Researcher: The target is an IS200/IS605 family transposase from the Terrabacteria group.

Target sequence: MFYNKRTQSLYDLNYYLVIATNQKKSYISEKQSTLLKRHFLKVAKTYSVHLLYWEYHDFYIEISFSVDKGQTSVSDFVAVFKSTSSFNIKKYFPEILDERIESKPFWNKGYFLKTLGSVSEKEKDEWLKKLK

Starting minibinder sequence: MSEELRRKAEEFFNKVLEEFPDIIDLKEAEIPPLESEGQDGKPREGYLIVLFAKSSDEIVEYSKKLAEKLGLTLQIIPFEPEDGVLIFLIVRLA

In silico complex, binder last:
Amino acid sequence: MFYNKRTQSLYDLNYYLVIATNQKKSYISEKQSTLLKRHFLKVAKTYSVHLLYWEYHDFYIEISFSVDKGQTSVSDFVAVFKSTSSFNIKKYFPEILDERIESKPFWNKGYFLKTLGSVSEKEKDEWLKKLK
Amino acid sequence: MSEELRRKAEEFFNKVLEEFPDIIDLKEAEIPPLESEGQDGKPREGYLIVLFAKSSDEIVEYSKKLAEKLGLTLQIIPFEPEDGVLIFLIVRLA
Repeated sequence: MFYNKRTQSLYDLNYYLVIATNQKKSYISEKQSTLLKRHFLKVAKTYSVHLLYWEYHDFYIEISFSVDKGQTSVSDFVAVFKSTSSFNIKKYFPEILDERIESKPFWNKGYFLKTLGSVSEKEKDEWLKKLK
Repeated sequence: MSEELRRKAEEFFNKVLEEFPDIIDLKEAEIPPLESEGQDGKPREGYLIVLFAKSSDEIVEYSKKLAEKLGLTLQIIPFEPEDGVLIFLIVRLA
């Protein structure tokens, strides 16, 4: 939960994201995950996004993150991460790509995105008590 | 992609190449999808330019001034491998 002094507002904006390789190709091992996570952190810094959880699998990654500001475009953040990380993967791991599949983009076009968390009556009441 | 963004992004790209002819590896930008929302409610179409160079400082400084002149916003994401700097430049209509 984040208090923003400029807006005098309290934010608790958490998301769960799944992205998958094009055609569910098993391209992701520890080496790819390490590069992708490093890249994620670089993009996240420009969006005031904070990584909470990262778990790689053979063809998809589960990611949880929070945002500091209500105005952050999460869809823009995800689009930028997918576009730029696709380039990085292809540059540093060209040997893992299956030529026969003709998968030009590394990532599947879609992603799964949901909000996380529950509404706390106690947290609401505490915030209301502090109002002047 | 809007024709205005495409035209301005191509001008931006060409001018960066003219100013820095030693840029080694250049990829044409991919347009990020689409349905992103800007802070002012405008569509967030973007043009991605990827540069590989020995250093980024002069390129970044020039690119910021050029984007402003062309009516573009510029987002810069540097990635620093051992052999140089990858520079991801994202331009959007201001």

Modeller: All structures and outcomes here are computed predictions, with no experimental measurement behind them.

Researcher: What does the binder mutation pair R44P/I77T do in the first trial?

Modeller: Predicted affinity decreases sharply. In the starting design, R44 on strand 2 forms a salt bridge with target D76, and I77 on strand 3 rests against target K42 and V43. The variant has no reliable pose. Proline removes the charge and may disrupt the strand, while threonine offers less nonpolar surface, so either could be responsible.

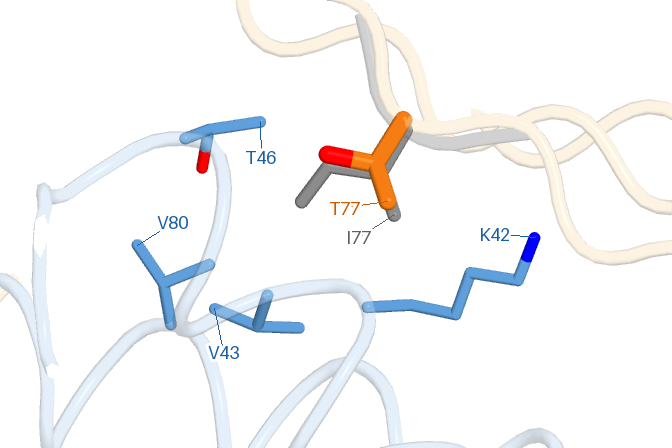
I77T with target K42, V43, T46 and V80, showing the old side chain in gray, the new in orange and target residues in blue. Dashes in these pictures mark polar contacts in a single prediction; the description keeps to bonds found in a majority of the models.

Researcher: What about E37P, on strand 1?

Modeller: Predicted affinity stays about the same. E37 only grazes target S73 and S75, and proline makes no lasting contact, so there is probably little to lose. Packing elsewhere rearranges around target F87 and K91.

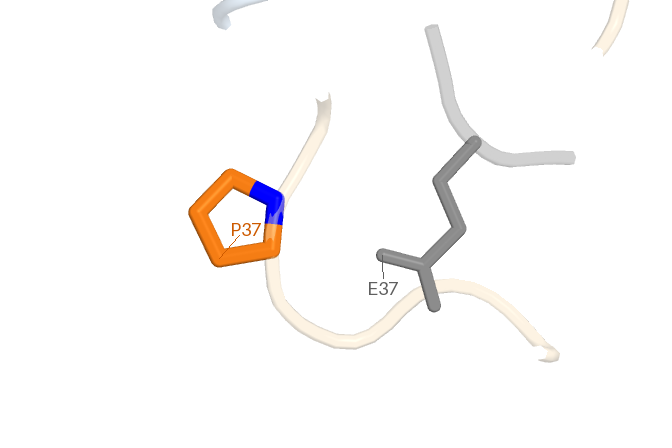
E37P, with the old binder overlaid on the new pose.

Researcher: And E37N/L86A?

Modeller: This pair decreases predicted affinity. Position 37 remains peripheral, but L86 on strand 4 loses its packing against target F87 and K91, with alanine just brushing target N88 and Y92. Since position 37 tolerates proline, shortening L86 is the likelier cause.

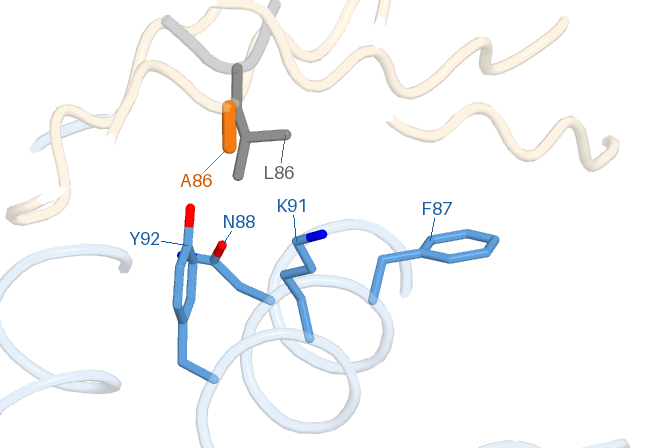
L86A beside target F87, N88, K91 and Y92.

Researcher: How does Q39N/L86R compare?

Modeller: Predicted affinity is essentially unchanged. Loop residue 39 loses only a faint contact with target Q71. R86 still lies against target F87 and K91, suggesting that its long chain can replace leucine. Its new hydrogen bond to target Y92 may offset repulsion from that nearby lysine.

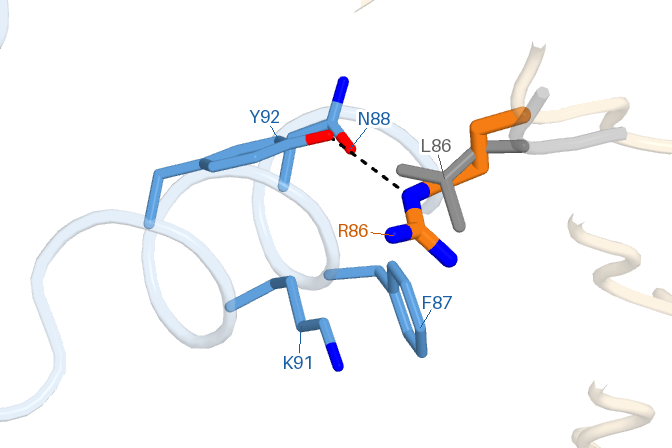
L86R with target F87, N88, K91 and Y92.

Researcher: What happens with D25T/L48F?

Modeller: There is little change in predicted affinity. Loop position 25 has no steady contact either way. On strand 2, F48 keeps leucine's contact with target T84 and adds target S83, but binder L86 and I90 lose target F87 and V80, respectively. These shifts may cancel.

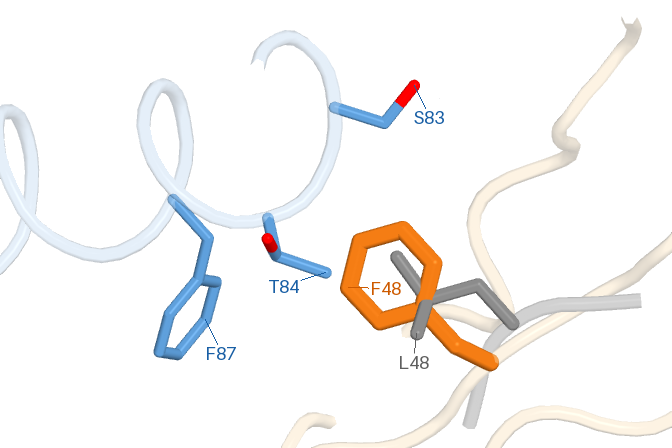
L48F with target S83, T84 and F87.

Researcher: What does P81V/F88L give?

Modeller: A large decrease in predicted affinity, with no dependable placement of the binder. Originally, P81 on strand 3 meets target Y92, and F88 on strand 4 sits among target H39, T84, F87 and N88. Leucine may fill that space poorly, though this trial cannot separate the mutations.

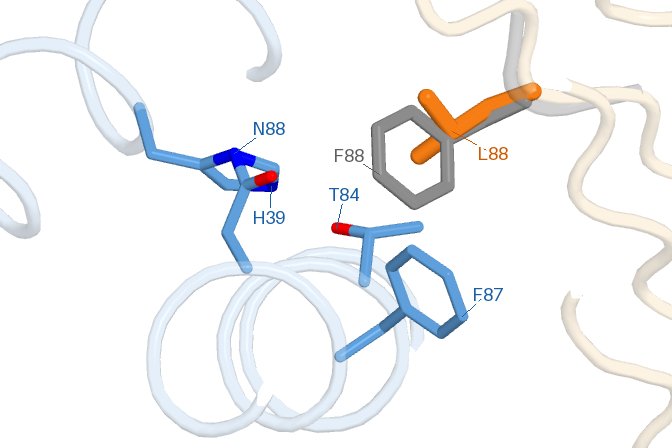
F88L overlaid on the earlier design's pose, with target H39, T84, F87 and N88.

Researcher: And K27M alone?

Modeller: Predicted affinity decreases steeply. K27 lies in a loop against target F87, and the variant cannot be placed confidently. Methionine could plausibly pack there too, so the contacts do not explain a loss this large.

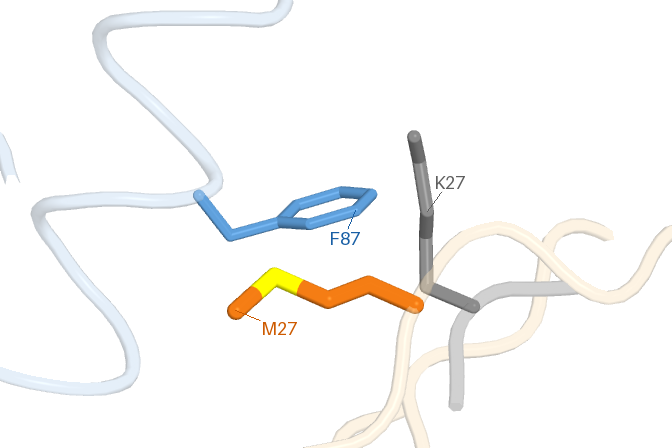
K27M overlaid on the earlier design's pose, with target F87.

Researcher: What about F88I alone?

Modeller: It greatly decreases predicted affinity and leaves no trustworthy pose. Here the loss belongs to position 88. A smaller, branched side chain probably cannot span target H39, T84, F87 and N88 as the flat aromatic ring does.

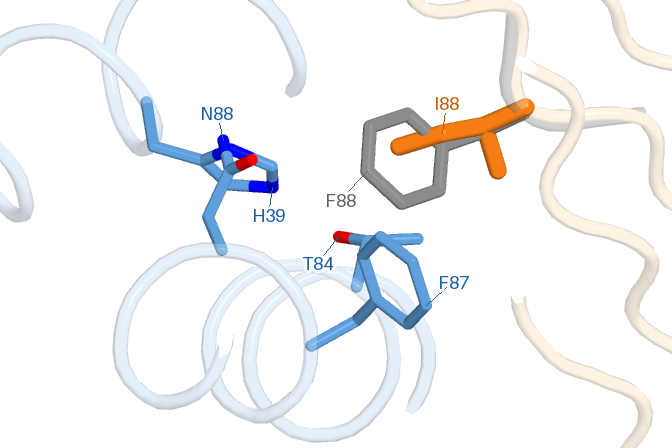
F88I overlaid on the earlier design's pose, with target H39, T84, F87 and N88.

Researcher: How does I76H fare?

Modeller: Predicted affinity holds roughly level. Both residues only skim target T46. Side chains alternate direction along a strand, so this strand 3 position probably points away from the face that binder Q75 and I77 present to the target.

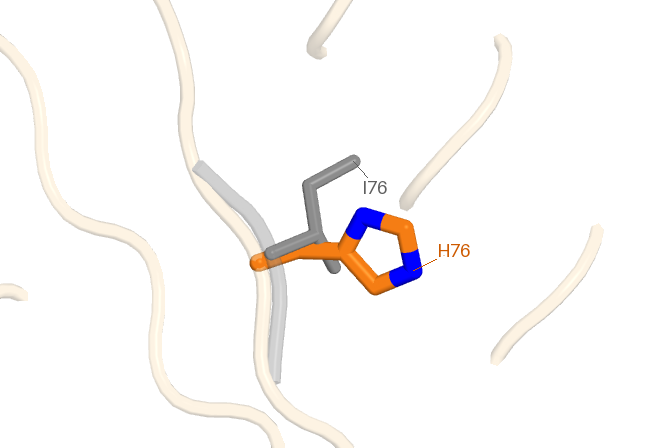
Close-up of binder mutation I76H.

Researcher: And R44K?

Modeller: Predicted affinity hardly moves. Lysine preserves the salt bridge to target D76, suggesting that either long, positive side chain serves. Binder F52 also gains contact with target K91. The starting sequence remains the best design so far.

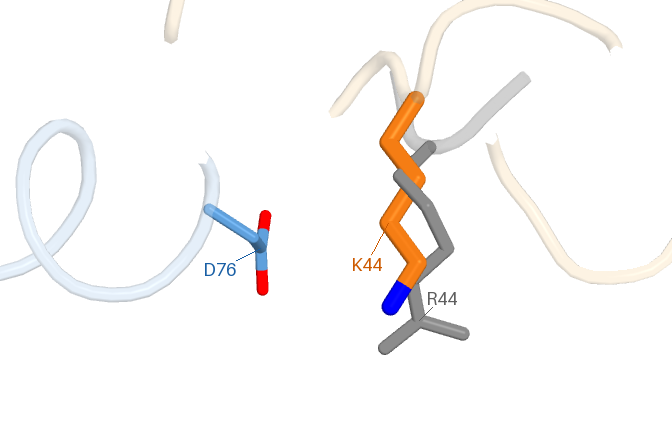
R44K with target D76.

Researcher: What comes of S36H/F88L?

Modeller: Predicted affinity decreases heavily, and no reliable pose emerges. S36 on strand 1 originally has just a glancing contact with target S75. Histidine may contribute, but losing the F88 ring is common to this variant and two others with large losses.

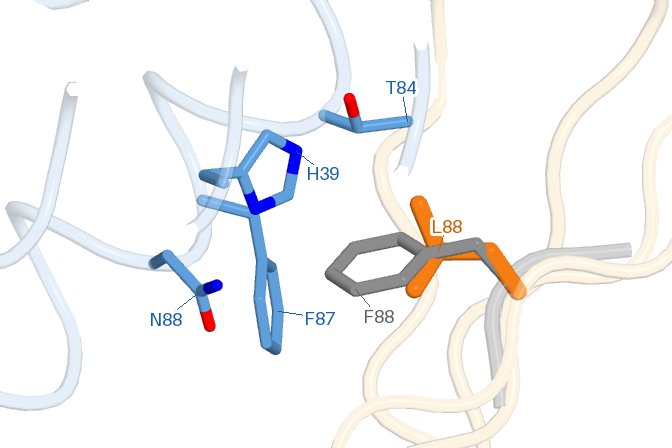
F88L on the earlier design's pose, with target H39, T84, F87 and N88.

Researcher: And S36H/P81K?

Modeller: Predicted affinity decreases, and the pose is uncertain. Lysine replaces the proline against target Y92 and might be repelled by target R38 or K91. Histidine could also crowd the area near target S75, so the cause stays open.

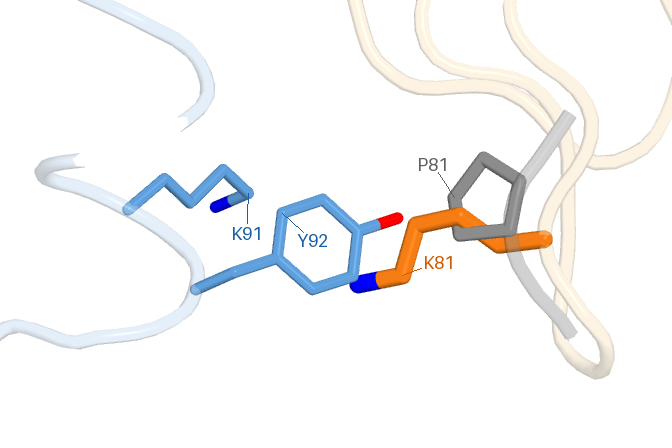
P81K with target K91 and Y92.

Researcher: What does P32R/P81E do?

Modeller: Predicted affinity increases, making this the best design so far. On strand 1, P32 scarcely reaches target A79 and S83, whereas R32 leans on target F87. E81 keeps the contact with target Y92 and adds a salt bridge to target R38. Elsewhere, binder E28 pairs with target K91, binder E30 and L48 replace L86 against target F87, and I77 loses target K42. Neither mutation can be credited alone, and both carry forward.

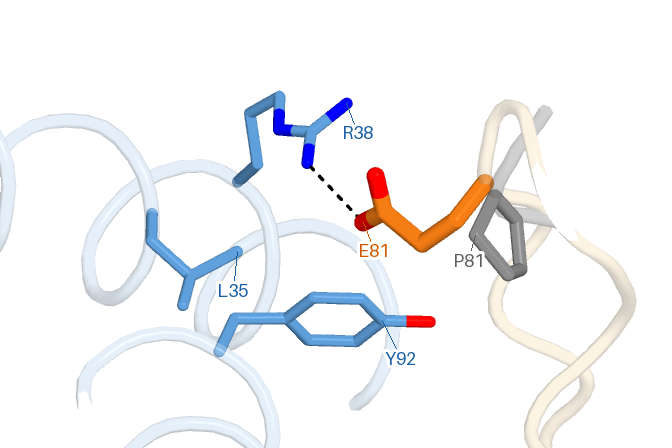
P81E with target L35, R38 and Y92.

Researcher: On that background, what about F52L?

Modeller: It decreases predicted affinity. F52 on strand 2 lies against target K91, which leucine hardly reaches. The salt bridge from binder E28 to that lysine disappears too, so the ring may help position it. Binder L48 loses target F87, and E81 replaces D83 in hydrogen bonding to target Y92.

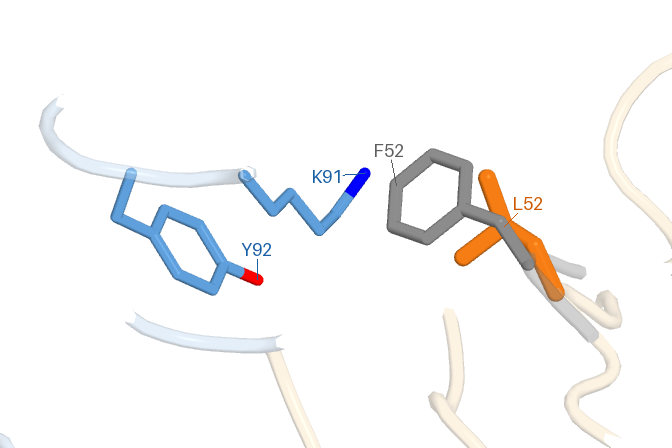
F52L with target K91 and Y92.

Researcher: And F52M/I77F?

Modeller: Predicted affinity decreases here too. M52 still meets target K91, but the E28 salt bridge is again lost. F77 extends beyond target V43 to T46 and V80, while binder Q75 loses its hydrogen bond to target T46 and its packing on target Y47. The bulkier ring may displace Q75, though either mutation could outweigh the hydrogen bonds gained elsewhere.

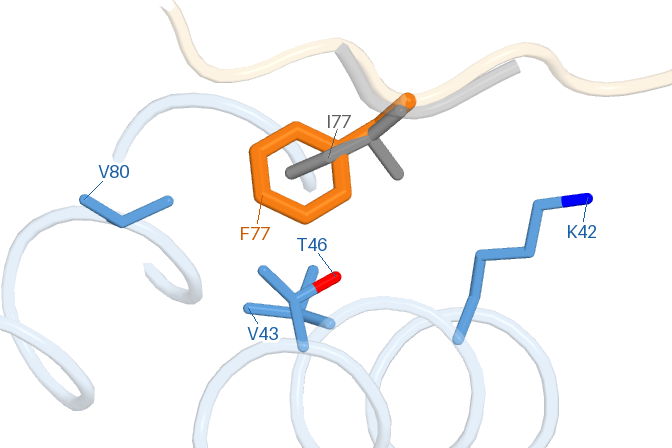
I77F with target K42, V43, T46 and V80.

Researcher: What happens with E81A?

Modeller: Predicted affinity increases, and A81 joins R32 in the best design so far. Alanine gives up the salt bridge to target R38 but still touches target Y92. Binder E80 regains a backbone hydrogen bond to target R38, and I77 replaces F79 against target K42. A small side chain may let the strand settle better, and an exposed salt bridge often contributes little.

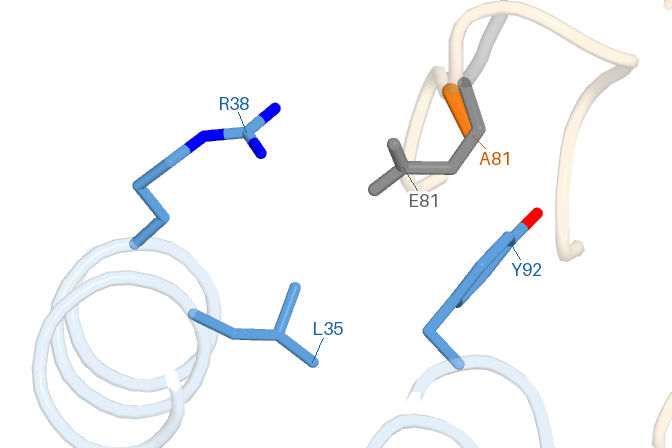
E81A with target L35, R38 and Y92.

Researcher: How does V50S/P78I turn out?

Modeller: The pair increases predicted affinity and is kept. S50 on strand 2 contacts target F87 as valine does, and position 78 on strand 3 still only grazes target K42. Binder L34 gains target A79, while R32 and L48 lose target F87 and I77 loses target K42. These contacts do not clearly explain the gain. Replacing proline might regularize the strand, but neither mutation is isolated.

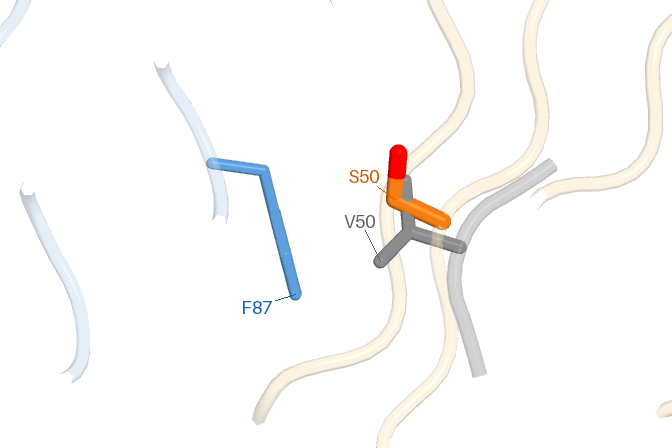
V50S with target F87.

Researcher: Which design is best overall?

Modeller: The one carrying P32R/V50S/P78I/P81A relative to the start. Its predicted affinity is much higher, and its interface is modelled confidently.

Final sequence: MSEELRRKAEEFFNKVLEEFPDIIDLKEAEIRPLESEGQDGKPREGYLISLFAKSSDEIVEYSKKLAEKLGLTLQIIIFEAEDGVLIFLIVRLA

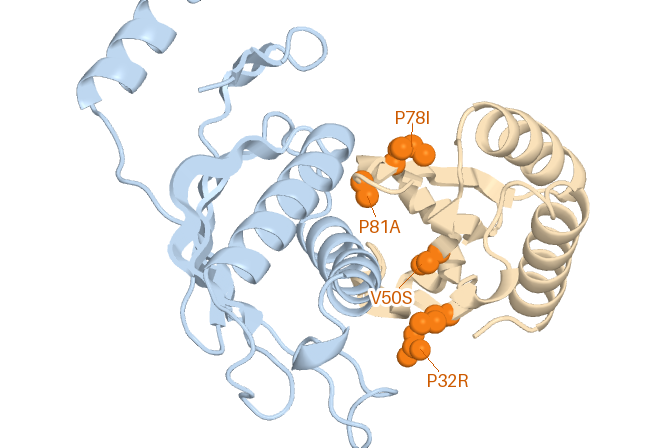
The final complex, with the target in pale blue, the binder in pale orange and side chains that differ from the start as orange spheres.

Researcher: What does this target want from a binder?

Modeller: The predictions favor a sheet laid across the target's helices. The clearest requirement is phenylalanine at binder 88, against target H39, T84 and F87. Around it, binder F79 meets target L35, R38, H39 and N88, while I77 and I90 cover target V43 and V80, although F79 and I90 are never varied.

At the edges, they favor positive residues at binder 44 and 92 facing target D76, binder F52 and E28 around target K91, and binder Q75 hydrogen bonding to target Y47. Binder 86 appears to need a long side chain, and alanine beats glutamate at binder 81, beside target Y92. S50 and I78 are supported only as a pair, and R32 only alongside a change at 81.

They argue against aliphatic replacements for binder F88, leucine at 52 and methionine at 27. Proline at 44, threonine or phenylalanine at 77 and alanine at 86 also look unfavorable, though that evidence comes only from paired mutations.